Client: The target is the RNA-binding protein KhpA, from unclassified Elusimicrobiota: MKEAMCYLLNNLLEKREQAEIEYEEQGSISRFKIKVDPADRGKIIGKDGKIIRSLRNIFSIVGRKNNKKVFIEIV

The starting antibody Fv, numbered sequentially along each chain, is: VH: EVQLQQSGAELVKPGASVKLSCKASGYDIIFYPMHWVKQRPGRGLEWIGRINPFFDNTKYNLKFKSKATLTVDKPSSTAYMQLSSLTSEDSAVYYCARKYSLLINLLGYWGQGTTLTVSS VL: QAVVTQESALTTSPGETVTLTCRSSTGAVTTSNSANWVQEKPRHLFTGLIGGTSNRLPGVPARFSGSLIGNKAALTITGAQTEDEAIYFCALHSDTRFVFGGGTKLTVL

Consultant: All the structures and outcomes we discuss are model predictions, and none is an experimental measurement.

Client: What does heavy-chain K99P do?

Consultant: It ranks lower than the starting design, our parent. K99, in CDR-H3, forms a salt bridge with target E20, and with proline there the model finds no reliable binding arrangement. Proline removes the charge and constrains the backbone, and either could matter.

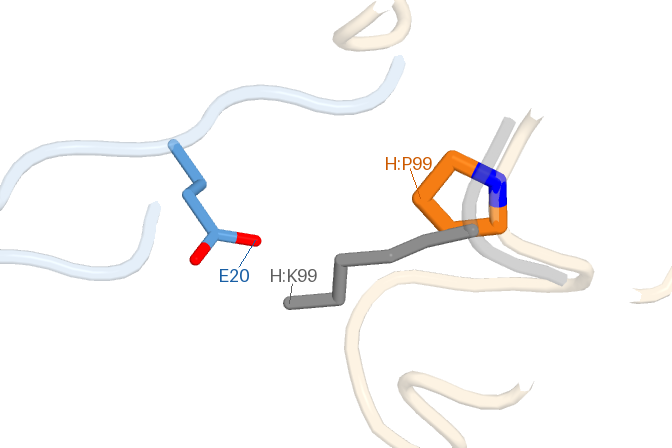
Heavy-chain K99P beside target E20, with the old side chain gray, the new one orange and target residues blue. Each close-up shows one of several predicted models, with close polar atoms joined by dashes; the description keeps to bonds found in a majority of the models.

Client: What about heavy-chain F54D?

Consultant: That ranks far lower. In the parent, this CDR-H2 ring rests on a hydrophobic patch made of target M5, C6, L9 and I21. The aspartate version has no dependable placement, probably because burying a charge against nonpolar side chains is costly.

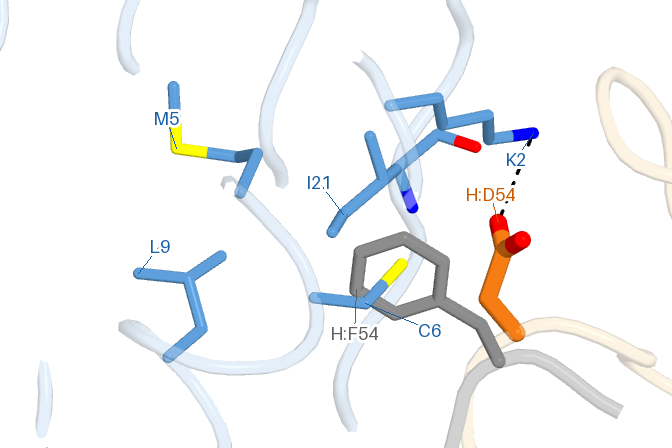
Heavy-chain F54D with target K2, M5, C6, L9 and I21.

Client: And heavy-chain F55K + K59Y + Y100A + L103V?

Consultant: The design ranks far lower, with no trustworthy complex. In the parent, F55 lies against target L9, L13, R16 and A19, and L103 against V75, while K59 only grazes E17 and Q18 and Y100 makes no lasting contact. Lysine seems ill suited to F55's largely nonpolar surroundings, but I cannot separate it from the other replacements.

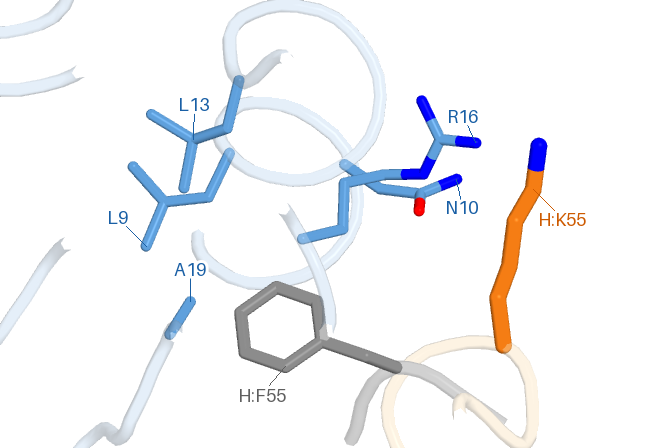
Heavy-chain F55K among target L9, N10, L13, R16 and A19.

Client: How does heavy-chain N57I fare?

Consultant: It ranks higher and becomes the parent. The asparagine in CDR-H2 touches target E17, whereas isoleucine reaches both R16 and E17, plausibly by lying along the nonpolar stems of these charged residues. Nearby, heavy-chain R50 gains a salt bridge with target E20, and heavy-chain F55 gains contact with target N10.

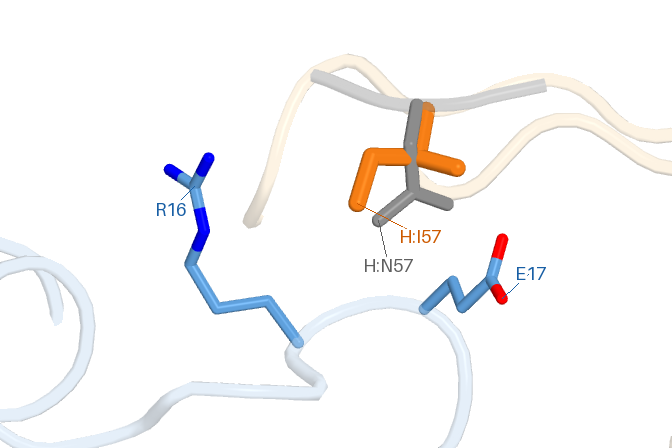
Heavy-chain N57I next to target R16 and E17.

Client: What comes of heavy-chain D28S + F54L + L103F + N105K?

Consultant: They rank far lower, and the binder's position becomes uncertain. Serine cannot keep D28's salt bridge with target K2, and leucine replaces the ring on the hydrophobic patch. A larger side chain takes over where L103 meets target V75, and a positive charge appears where N105 brushes target K35. Any of these could contribute.

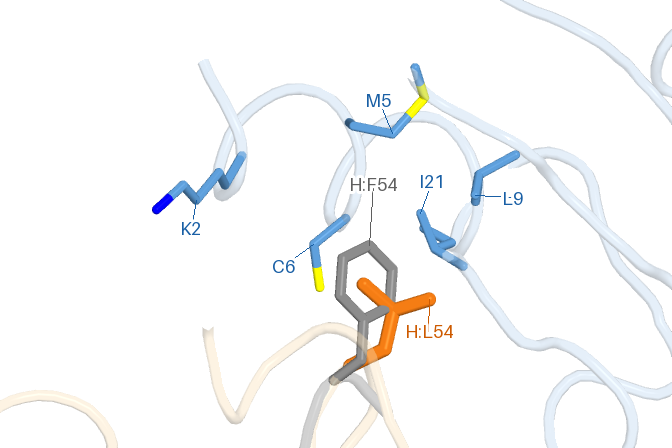
Heavy-chain F54L with target K2, M5, C6, L9 and I21.

Client: Suppose we take heavy-chain F54M + D56G + I57N + N105R?

Consultant: This one ranks lower. M54 keeps target C6 and I21 but loses M5 and L9. Going back to N57 gives up target R16, and the bridge from heavy-chain R50 to target E20 disappears too. R105 sits near the like charge of target K35, while position 56 has no steady contact either way. Thinner packing and repulsion may both play a part.

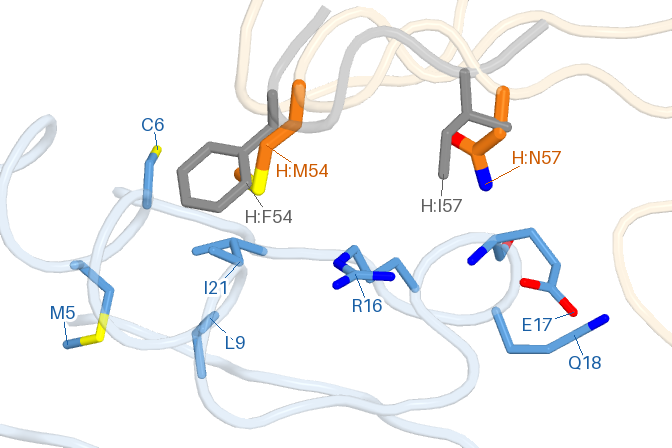
Heavy-chain F54M and I57N with target M5, C6, L9, R16, E17 and I21.

Client: What happens with heavy-chain F55W?

Consultant: It ranks far lower. The parent's F55 nestles among target L9, N10, R16, A19 and I21, but tryptophan yields no convincing complex. Both are aromatic, so I suspect the larger double ring does not fit.

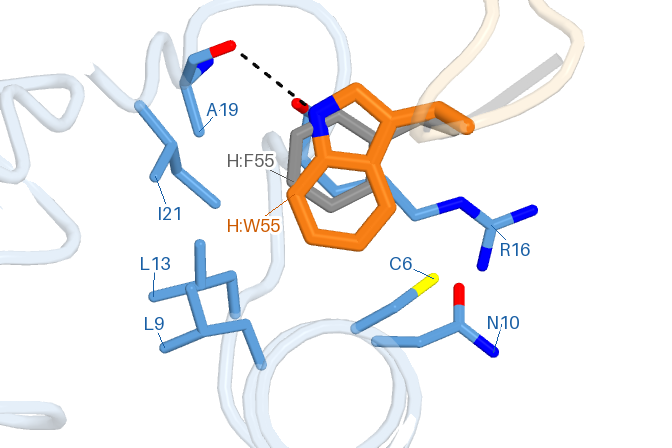
Heavy-chain F55W among target L9, N10, R16, A19 and I21.

Client: And heavy-chain F55E?

Consultant: Glutamate ranks far lower, leaving the binding arrangement unresolved. Although target R16 offers an opposite charge, the site also includes L9, A19 and I21, and it appears to need nonpolar packing more than a charge partner.

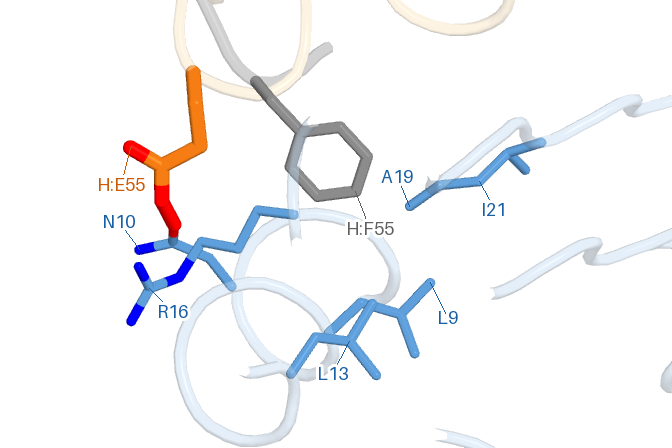
Heavy-chain F55E with target L9, N10, R16, A19 and I21.

Client: Where does heavy-chain D28Q + Y32F + R50E + F54Y land?

Consultant: Far lower than the parent, with no reliable placement. Q28 lacks the charge that pairs with target K2, and F32 removes a hydroxyl from the ring against target E22. R50 hydrogen-bonds to the target's E17 backbone and pairs with E20, so glutamate there could be repelled. Y54 brings a hydroxyl to the hydrophobic patch. Their separate effects are unknown.

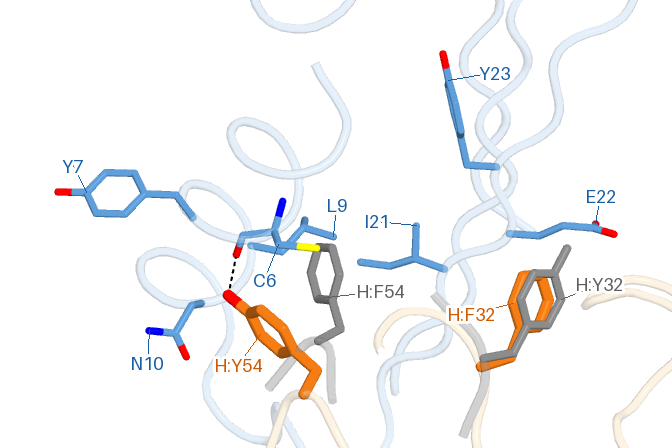
Heavy-chain F54Y and Y32F with target C6, L9, I21, E22 and Y23.

Client: How about heavy-chain I57F + S101N + N105S + L106V?

Consultant: It ranks about level, so the parent stays. F57 covers target R16 and E17 as isoleucine does, suggesting room for either hydrophobic shape. N101, like the serine, only skims target E22, while S105 and V106 have no steady contact. Heavy-chain F54 loses target L9 and heavy-chain F55 loses N10, but heavy-chain K99 is no longer near the like charge of target K35, which may compensate.

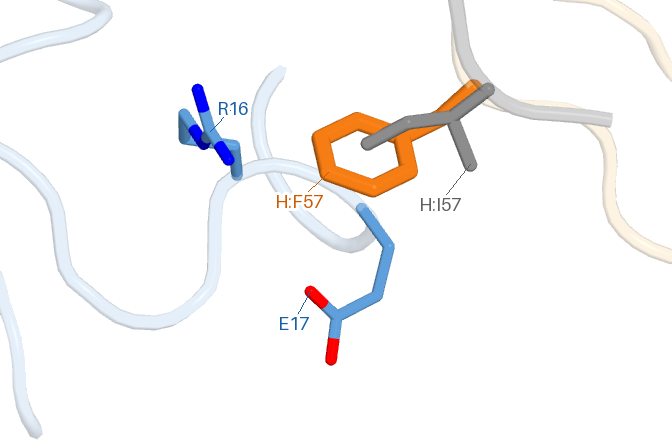
Heavy-chain I57F against target R16 and E17.

Client: What about heavy-chain K59W + light-chain D95E?

Consultant: The pair ranks far lower, and the model cannot settle on a complex. In the parent, K59 lightly touches target E17 and Q18, and D95, in CDR-L3, hydrogen-bonds to Q18. A bulky ring and a longer acid might crowd this shared corner, though either alone could be responsible.

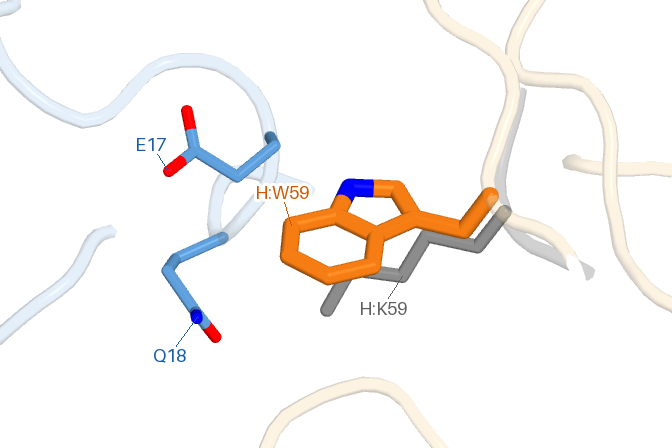
Heavy-chain K59W near target E17 and Q18.

Client: And heavy-chain N52Y + I57M + S101E + L102M?

Consultant: This design ranks far lower, without a credible placement. Tyrosine replaces the small side chain that hydrogen-bonds to the target's A19 backbone, and E101 puts an acid near target E22. Flexible methionines replace I57, on target R16 and E17, and L102, which lies across target E20, I21, E22, K33 and K35. Crowding, repulsion and looser packing are all possible causes.

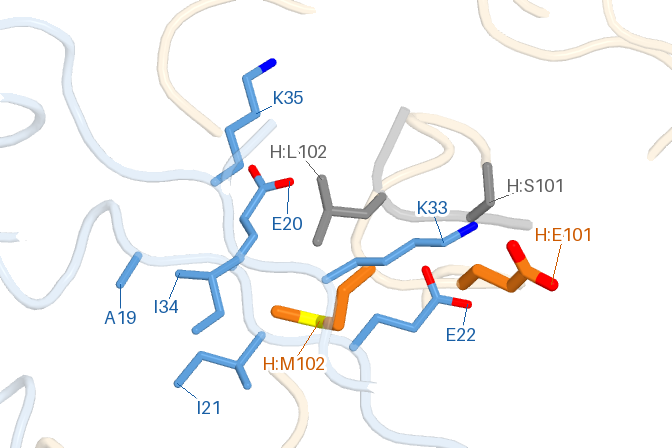
Heavy-chain L102M and S101E with target E20, I21, E22, K33 and K35.

Client: What does heavy-chain Y32R + R50S + N52L + F55L give?

Consultant: It ranks roughly the same, and the parent is kept. S50 and L52 give up the hydrogen bonds to the target's E17 and A19 backbone. R32 trades tyrosine's packing on target E22 for a salt bridge with E20, the partner R50 had. L55 retains only target N10 and R16, adding a backbone hydrogen bond to R16.

Elsewhere, heavy-chain F31 gains a backbone hydrogen bond with target I21, while heavy-chain L102 loses its bond to E22 and heavy-chain L103 leaves V75. Gains and losses seem to balance, and E20 can evidently take its positive partner from another loop.

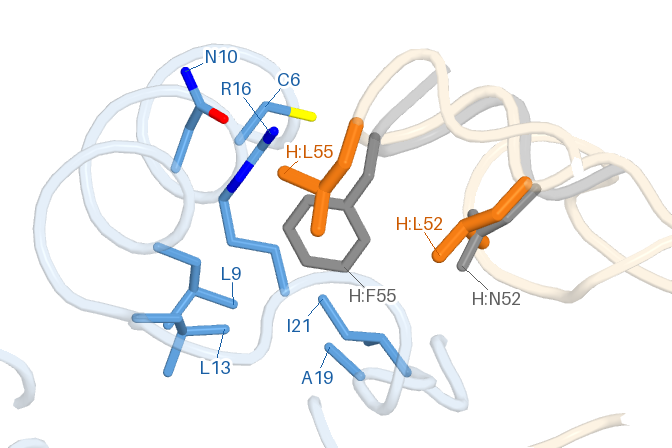
Heavy-chain F55L and N52L with target L9, N10, R16, A19 and I21.

Client: What is the result of heavy-chain F54R?

Consultant: Arginine ranks far lower and gives no dependable complex. Since aspartate also fares badly, the patch of target M5, C6, L9 and I21 appears to reject a charge of either sign.

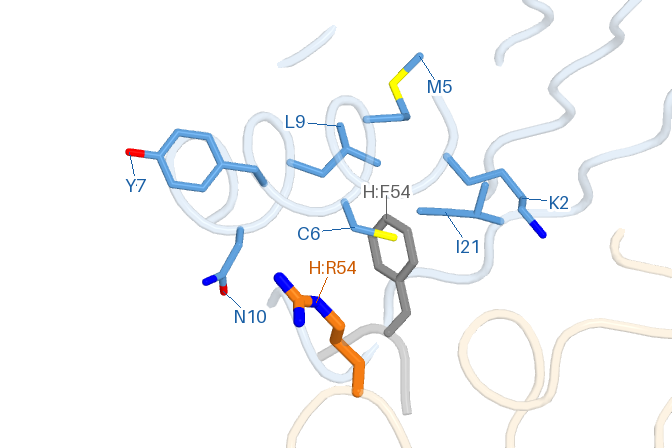
Heavy-chain F54R with target K2, M5, C6, L9 and I21.

Client: How does heavy-chain Y32N + F54Y + I57R + N105E do?

Consultant: It falls far lower, with the binder's position in doubt. N32 removes the ring against target E22, Y54 adds a polar group at the hydrophobic patch, and R57 brings positive charge beside target R16 as well as E17. E105 could in principle pair with target K35, but any benefit does not rescue this combination.

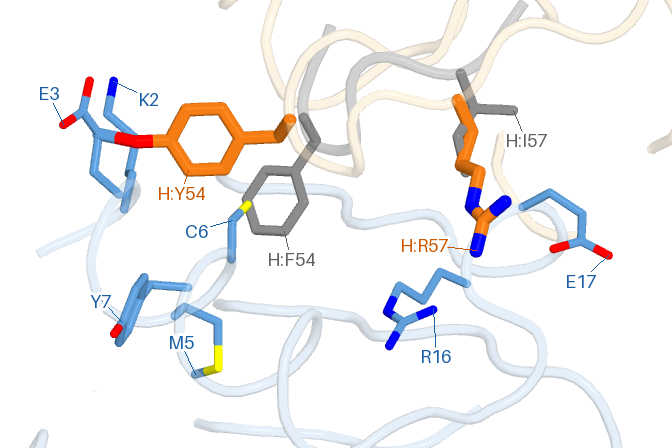
Heavy-chain F54Y and I57R with target M5, C6, R16 and E17.

Client: And heavy-chain F54V + I57R?

Consultant: These rank far lower, and no clear arrangement emerges. Valine is nonpolar but may be too short to span target M5, C6, L9 and I21, while arginine replaces isoleucine's packing on target R16 and E17. I57R only appears alongside a replacement of F54, so its own effect is unclear.

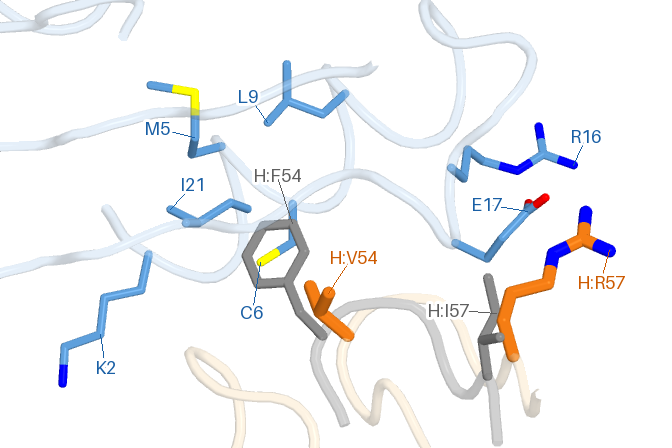
Heavy-chain F54V and I57R with target M5, C6, L9, R16, E17 and I21.

Client: What about heavy-chain S101N + light-chain T96I?

Consultant: The design ranks higher, and both replacements pass into the new parent. N101 still just brushes target E22. Light-chain T96 rests on target Q18, whereas I96 only grazes E17 and Q18. Heavy-chain L102 gains a backbone hydrogen bond to target K35, which may help, but the replaced residues' own contacts do not explain the improvement.

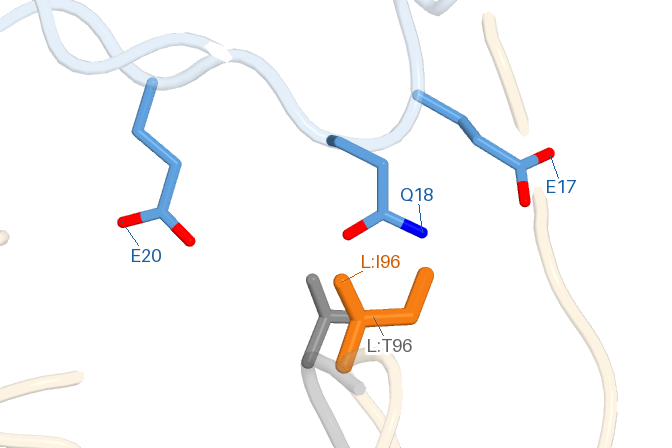
Light-chain T96I near target E17, Q18 and E20.

Client: And heavy-chain I30L + G108A + light-chain S34G + H93Y?

Consultant: It ranks higher and takes over as the parent. Heavy-chain L30 lies against target K2 as isoleucine does, heavy-chain A108 and light-chain G34 have no steady target contact, and light-chain Y93 makes a faint new one with target E20. Heavy-chain F31 now also meets target E22, and light-chain I96 settles onto E17. The loops may be better seated, though no single replacement can take the credit.

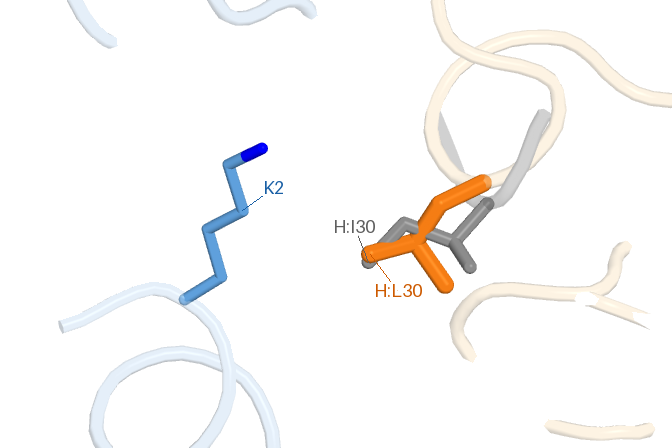
Heavy-chain I30L beside target K2.

Client: Which design is best overall?

Consultant: That last one, which carries heavy-chain I30L + N57I + S101N + G108A and light-chain S34G + H93Y + T96I. It ranks far higher than the start, and its predicted interface is moderately confident.

Its sequence is: VH: EVQLQQSGAELVKPGASVKLSCKASGYDILFYPMHWVKQRPGRGLEWIGRINPFFDITKYNLKFKSKATLTVDKPSSTAYMQLSSLTSEDSAVYYCARKYNLLINLLAYWGQGTTLTVSS VL: QAVVTQESALTTSPGETVTLTCRSSTGAVTTSNGANWVQEKPRHLFTGLIGGTSNRLPGVPARFSGSLIGNKAALTITGAQTEDEAIYFCALYSDIRFVFGGGTKLTVL

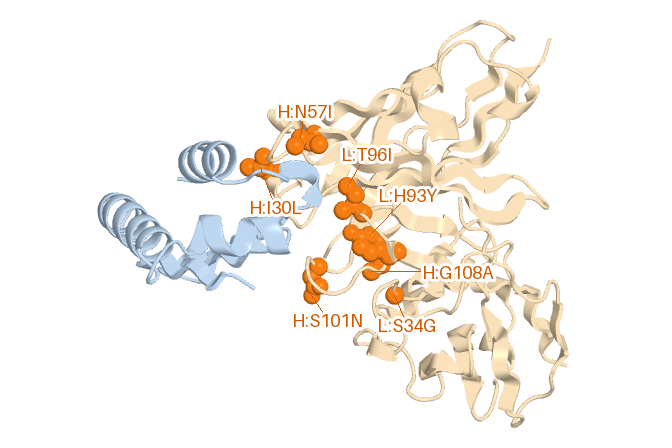
The whole final complex, with the target pale blue, the binder pale orange and side chains that differ from the start as orange spheres.

Client: So what does this target want from a binder?

Consultant: The predictions favor a hydrophobic core in CDR-H2. Heavy-chain F54 covers target M5, C6, L9 and I21, and every design replacing it ranks lower. Heavy-chain F55 suits the site around target L9, R16 and A19, with leucine tolerated in one combination. Heavy-chain 57 does well with isoleucine against target R16 and E17. On either flank, heavy-chain F31 and Y32 lie along the target's I21 to Y23 strand, and heavy-chain L102 and L103 reach target K33, K35 and V75.

Around that core, the favored design pairs opposite charges: heavy-chain D28 with target K2, heavy-chain R50 and K99 with E20, and heavy-chain K59 with E17. Heavy-chain N52 and L102 add hydrogen bonds involving the backbone, and light-chain D95 bonds to target Q18. Some of these polar contacts appear exchangeable when others compensate.

The predictions argue against either charge at heavy-chain 54, glutamate or tryptophan at heavy-chain 55, and proline at heavy-chain 99. They favor keeping both phenylalanines and refining the residues around them.